Designing a nanobody against MmyR

The surface this binder covers is mostly helical, with nonpolar side chains lying among polar and charged ones. It belongs to MmyR, a TetR-family transcriptional regulator from Streptomyces, and the binder is a nanobody of 117 residues. Every structure and binding effect described here comes from computation, and none from a laboratory measurement.

The target sequence is MKQARAMRTRDQVLDAAAEEFALHGYAGTNLATVAVRTGMTKGALYGHFPSKKALADELVSQSTETWNTIGRSIAETACAPETALRALVLAVSRQMKHDIRFRAALRLAADCTMPAGGAPDLLDRIRREMAAAARDTQQQQAPYSPLATQPPDVVVHLLLTVAYGLSFAAERGAPGRSPATTDKVWELLLTALQLEDISTCHN

The starting binder sequence is DVQLVESGGGVVQPGGSLRLSCVASGYTFGVKAWGWYRQAPGKEREKVAHIIDEDVQIYADSAKGRFTISRDESKNTVYLQMNSLRPEDTAAYYCRAFASYNSFDYWGQGTLVTVSS

Residues are numbered sequentially along each chain, without an antibody numbering scheme. All mutations are in the binder, mostly in its recognition loops, CDR1, CDR2 and CDR3. Each design is made from the running best and compared with it, beginning with the starting binder.

In the binder's CDR3, Ser100 rests against target Glu65, and Asp105 forms a salt bridge with target Arg72. Should we worry that S100G+D105N might wreck binding? Yes, binding is predicted to worsen greatly, and we keep the starting binder. No reliable bound arrangement emerges. Glycine loosens the backbone and asparagine removes a charge, so either mutation could be responsible.

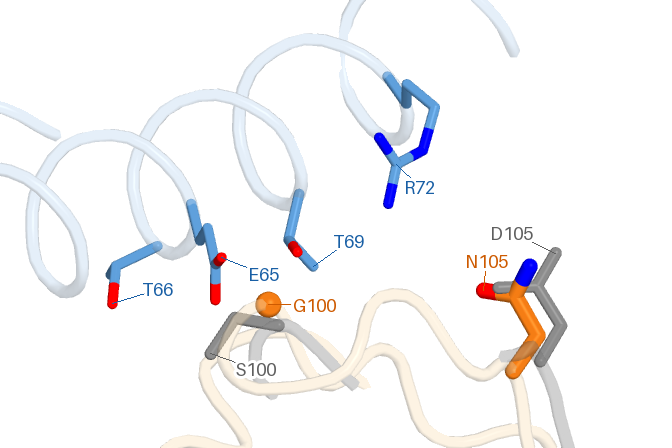
S100G+D105N is shown with target Glu65, Thr66, Thr69 and Arg72; in close-ups the old side chain is gray, the new one orange and the target's residues blue. Throughout, dashed lines are the polar contacts of just the one model drawn; some don't hold up in repeat predictions, and the text doesn't count them.

Take binder Ser100 alone, still against target Glu65. Could S100T cost the binder some of its grip? No, the predicted grip stays about as before, and we leave the mutation behind. Threonine touches target Glu65 and Thr66, and binder Phe98 gains contacts, while binder Lys64 loses its salt bridge to target Asp197. There appears to be room for an extra methyl group, but little reward.

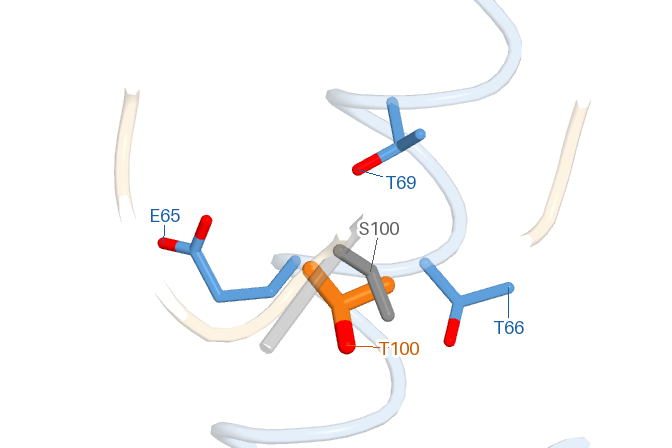
S100T is shown with target Glu65, Thr66 and Thr69.

Binder Ile58, in CDR2, lies against target Ile74 and Thr77. How does binding shift, if at all, with I58R+S100N, which also replaces the serine beside target Glu65? The prediction shifts sharply downward, so both are dropped. The complex cannot be modelled with confidence. A long, charged arginine plausibly suits this nonpolar contact poorly, though we cannot separate its effect from the asparagine's.

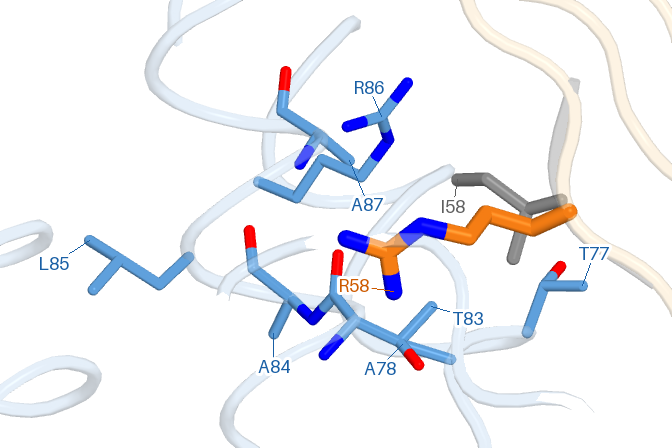
I58R, with the variant laid onto the earlier design's pose, is shown near target Thr77, Ala78, Thr83 and Ala87.

Binder Glu54, also in CDR2, only grazes target Arg94. Would E54Q hurt the binder's hold? No, it is predicted to improve it greatly, and this design becomes the running best. The glutamine merely brushes target His98, but neighboring binder Asp53 gains hydrogen bonds to target Gln95 and His98, while the Lys64 bridge to target Asp197 goes. The binder had three acids in a row at positions 53 to 55, and neutralizing the middle one may let the loop settle better.

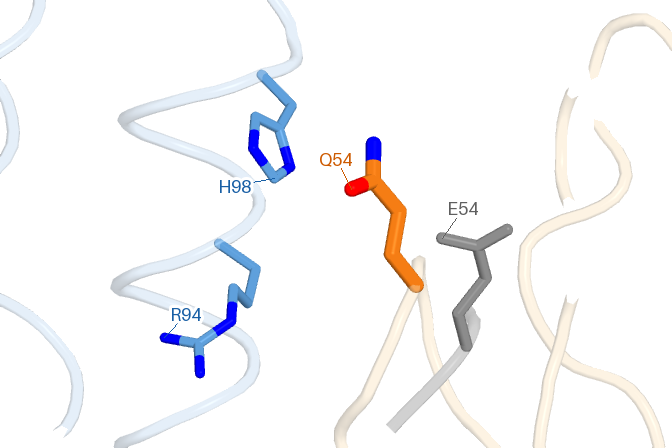
E54Q is shown with target Arg94 and His98.

Binder Asp53 now has those hydrogen bonds and also leans on target Arg94. Is D53L expected to bind less or more avidly than the running best? More avidly, by the prediction, and it is carried forward along with E54Q. Leucine nestles against target Ile70, Ala91, Arg94 and Gln95, while binder Ser100 slips off target Glu65. Burying nonpolar surface, including the carbon stems of arginine and glutamine, probably outweighs hydrogen bonds that water could also supply.

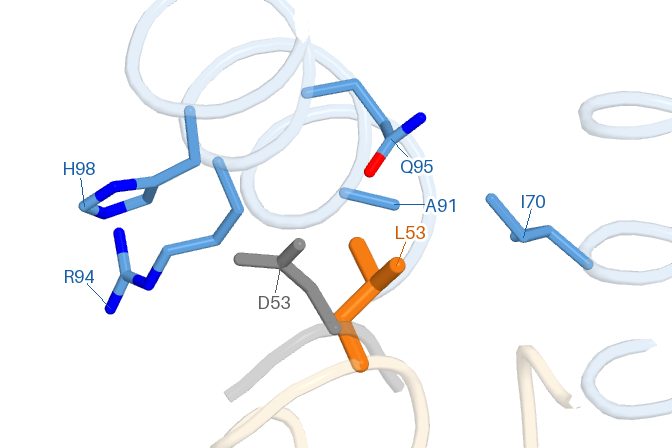
D53L is shown with target Ile70, Ala91, Arg94, Gln95 and His98.

In the running best, binder Ile58 touches target Ile74, Thr77, Ala78 and Ala87. Is there reason to fear that I58L spoils binding? Yes, predicted binding worsens, and isoleucine stays. Leucine touches the same residues, so the contacts do not explain the loss. Perhaps moving the branch one carbon farther from the backbone makes the fit less snug.

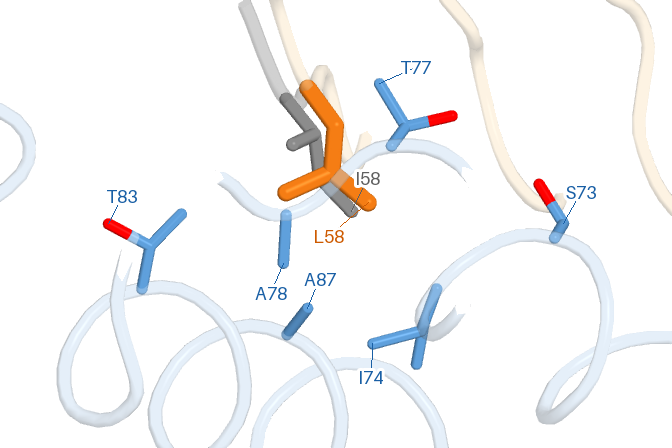
I58L is shown with target Ile74, Thr77, Ala78 and Ala87.

Binder Tyr27, in CDR1, just skims target Met7, while binder Arg96, in CDR3, forms a salt bridge with target Glu76. Could Y27L+R96S loosen the grip? Yes, the computed grip loosens a great deal, and neither is kept. The new residues make no lasting target contact. Binder His50 also loses its hydrogen bonds to target Ser73, and binder Ile52 leaves target Ile70. The broken salt bridge is the natural suspect, but Tyr27 may help shape its own loop.

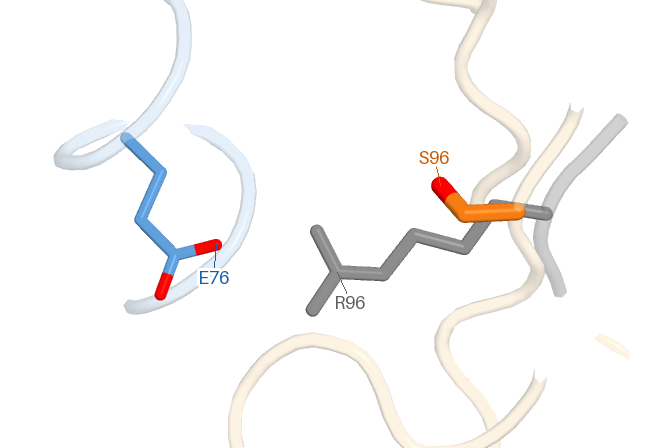
R96S is shown with target Glu76.

Binder Phe98, in CDR3, sits against target Ser73. Which way, if any, does F98T move binding? The prediction hardly moves, and the running best stands. Threonine meets target Thr69 instead, as does binder Ser100, while the binder's framework Tyr37 loses its hydrogen bond to target Glu76 and its His50 loses those to target Ser73. Apparently the aromatic ring is not essential on this polar stretch.

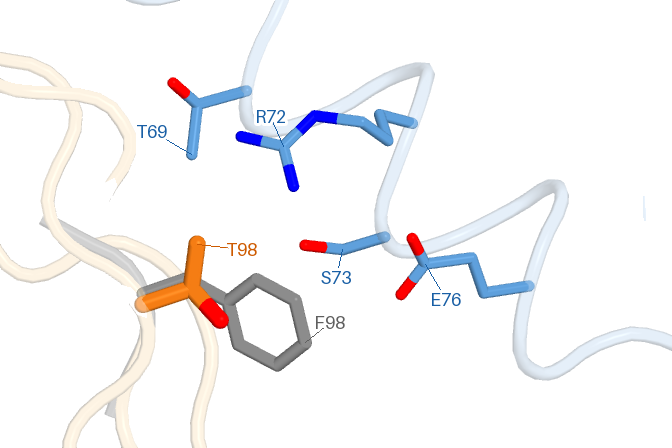
F98T is shown with target Thr69, Arg72, Ser73 and Glu76.

Binder Ser100 now lies only lightly against target Glu65, Thr66 and Thr69. Would S100F harm the interaction? Yes, it is predicted to weaken binding, and is set aside. Phenylalanine presses on target Glu65, and binder positions 99 and 100 gain backbone hydrogen bonds to target Arg72 and Thr69, though the Tyr37 bond to target Glu76 disappears. Since threonine was tolerated, a large nonpolar ring may simply be too much for this polar spot.

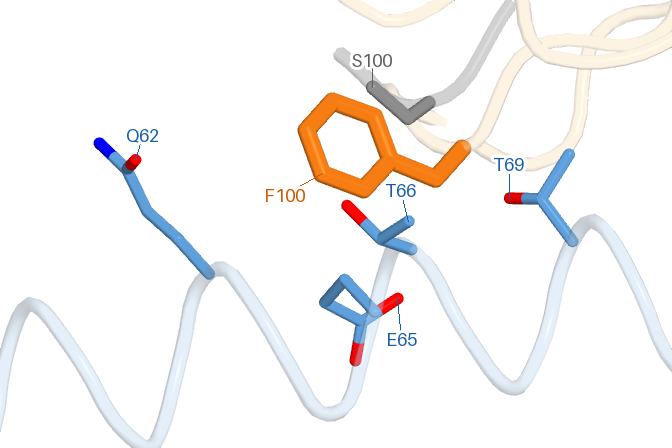
S100F is shown with target Gln62, Glu65, Thr66 and Thr69.

Binder Asp55, in CDR2, lies along target Arg94 and forms a salt bridge with it, but is also near the like charge of target Asp183. Does D55Y bind less or more avidly in the model? Far less avidly, so aspartate remains. Tyrosine touches target Leu90 and Arg94 and hydrogen-bonds to target Asp183. Even with the repulsion gone, these contacts seem a poor exchange for the salt bridge.

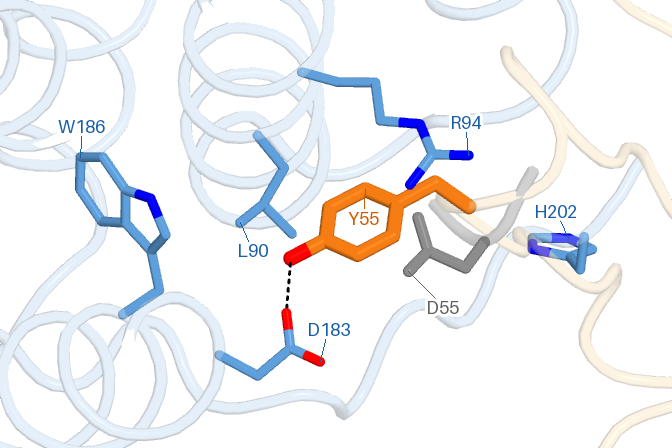
D55Y is shown with target Leu90, Arg94 and Asp183.

Return to binder Leu53, among target Ile70, Ala91, Arg94 and Gln95. Need we worry about L53V? No, it seems to leave predicted binding alone, and we continue with leucine. Valine reaches the same target residues, with only small adjustments elsewhere. Taken with D53L, this suggests that nonpolar character matters more here than exact length.

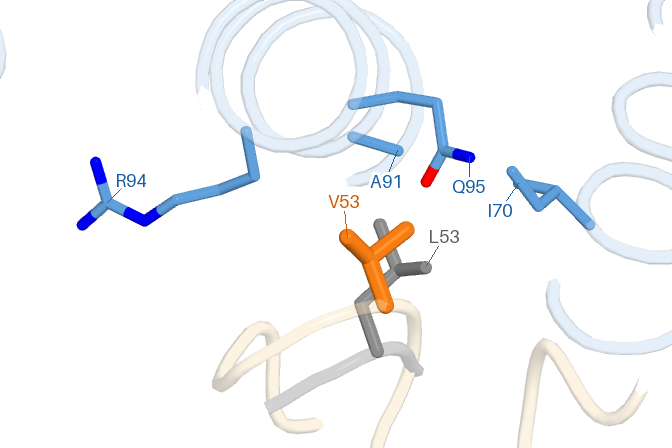
L53V is shown with target Ile70, Ala91, Arg94 and Gln95.

Binder Lys32, in CDR1, lies across target Thr66 and Thr69, and binder Asp55 still pairs with target Arg94. Might K32Y+D55H cost some grip? Yes, the modelled grip is far looser, and the pair is discarded. No trustworthy placement of the binder results. Histidine, like tyrosine, lacks the negative charge at position 55, but this design cannot divide the blame between its mutations.

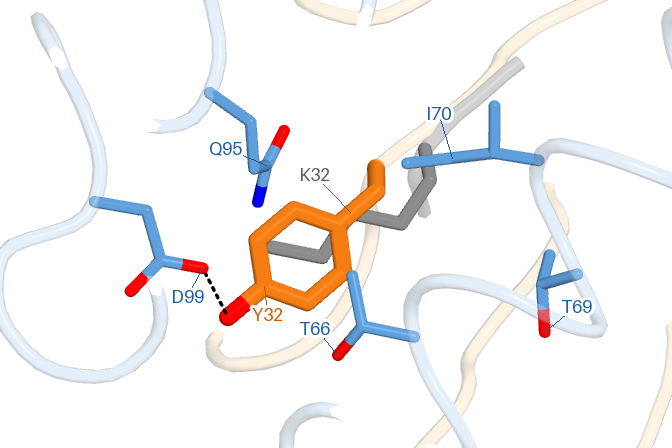
K32Y is shown with target Thr66, Thr69, Ile70 and Asp99.

Binder Tyr59, in CDR2, makes only glancing contact with target Thr77. Does Y59E shift binding at all? Not appreciably in the prediction, so the running best is unchanged. Glutamate finds no steady partner on the target. This position probably lies at the rim, where water can accommodate a new charge.

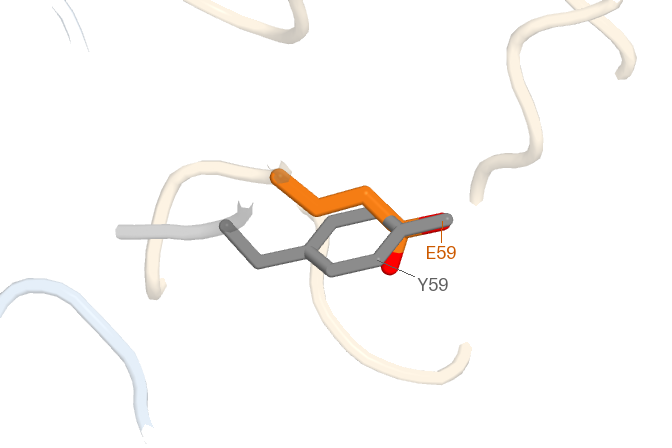
Y59E is shown, with no target residue close enough to be drawn.

Binder Asp105 retains its salt bridge to target Arg72. Would D105E hurt the binder's grip? Yes, the computed binding weakens, and we keep aspartate. The bridge is lost, and glutamate sits near the like charge of target Glu76. Binder CDR3 gains backbone hydrogen bonds, but binder Tyr37, His50 and Leu53 all give up contacts. One extra carbon seems to carry the same charge into a less welcoming place.

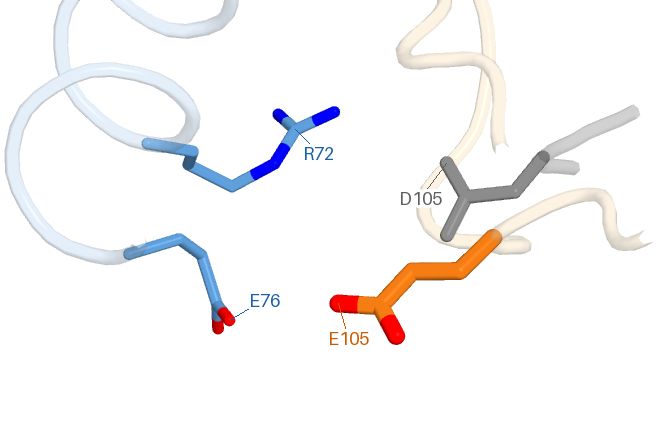
D105E is shown with target Arg72 and Glu76.

Consider binder Lys32 by itself, against target Thr66 and Thr69. Is K32Y predicted to bind less or more avidly than the running best? Much less avidly, and it is dropped. Tyrosine touches and hydrogen-bonds to target Thr66 but leaves Thr69, and the binder's Tyr37 bond to target Glu76 is lost. This mutation alone could therefore account for much of the drop with K32Y+D55H. A rigid ring may fit poorly where a flexible chain lay.

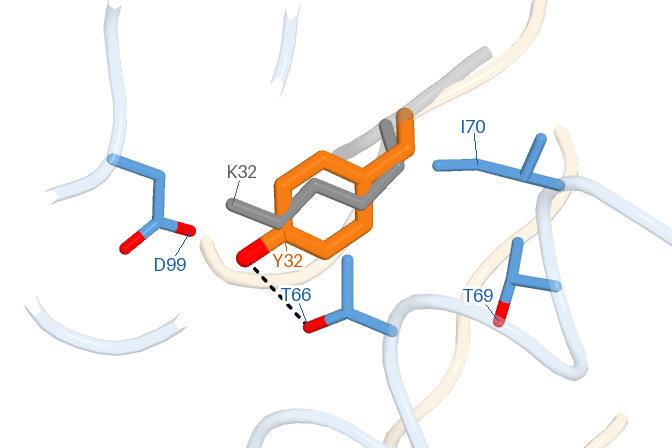
K32Y is shown with target Thr66, Thr69, Ile70 and Asp99.

With binder Lys32 again on those threonines, should we worry about K32I? Yes, binding is predicted to worsen, though less than with tyrosine, and lysine stays. Isoleucine covers target Thr66, Thr69 and Ile70, while binder Asp105 comes near target Glu76 and binder Tyr37 loses its bond there. Both replacements remove a positive charge that paired with target Asp99 in the starting design, so attraction to that acid may still matter.

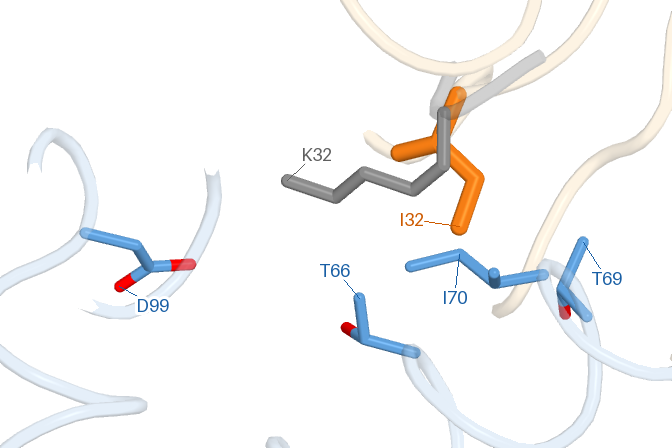
K32I is shown with target Thr66, Thr69, Ile70 and Asp99.

Binder Val56, in CDR2, touches target Ala87 and Leu90, while binder Tyr101, in CDR3, has no lasting target contact. Could V56I+Y101G cost the binder some of its grip? No, the predicted grip tightens, and this becomes the running best. Isoleucine also reaches target Ala91, and glycine makes no steady contact. The binder shifts, gaining contacts with target Ile70, Thr83 and Thr200, while its Tyr37 and His50 lose their hydrogen bonds. Fuller nonpolar packing or a freer CDR3 could explain the gain, and neither mutation is tested alone.

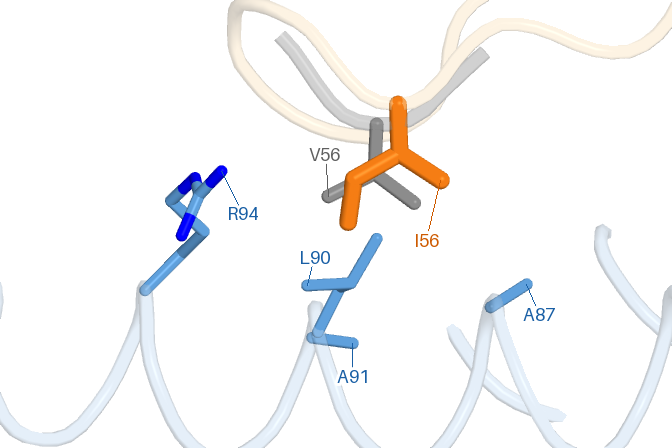
V56I is shown with target Ala87, Leu90, Ala91 and Arg94.

That design, D53L+E54Q+V56I+Y101G, is the best overall. Its interface is modelled with confidence, and it is predicted to bind far better than the starting binder.

The final sequence is DVQLVESGGGVVQPGGSLRLSCVASGYTFGVKAWGWYRQAPGKEREKVAHIILQDIQIYADSAKGRFTISRDESKNTVYLQMNSLRPEDTAAYYCRAFASGNSFDYWGQGTLVTVSS

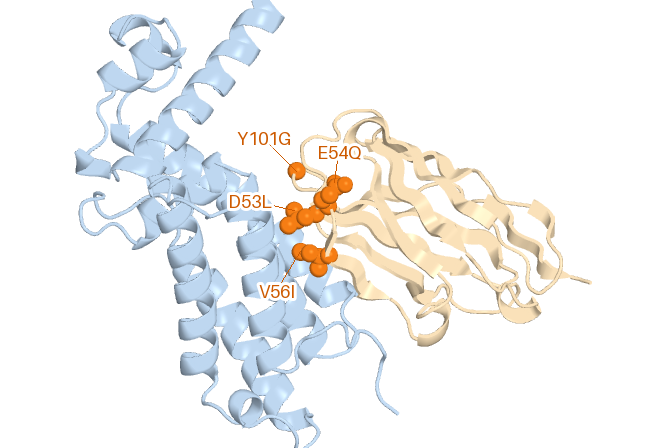
The whole final complex is shown with the target pale blue, the binder pale orange and the side chains that differ from the start as orange spheres.

What, then, does this target want? The predictions favor aliphatic side chains in the binder's CDR2: leucine or valine at 53 against target Ile70 and Ala91, and isoleucine at 58, ahead of leucine. The best design also has Ile56 over target Ala87, Leu90 and Ala91, together with Gly101. At binder position 54, neutral glutamine is strongly favored over glutamate.

Around that packing, the predictions favor keeping the binder's charges: Asp55 against target Arg94, Lys32 across target Thr66 and Thr69, and, less certainly, Arg96 against target Glu76. Aspartate is preferred to glutamate at binder position 105, although its salt bridge is not seen in the final model. Binder position 100 suits a small polar residue, positions 59 and 98 tolerate the changes tried, and the hydrogen bonds from binder Tyr37 and His50 appear dispensable. The models argue against aromatic rings at binder positions 32, 55 and 100, even when those rings bring new contacts.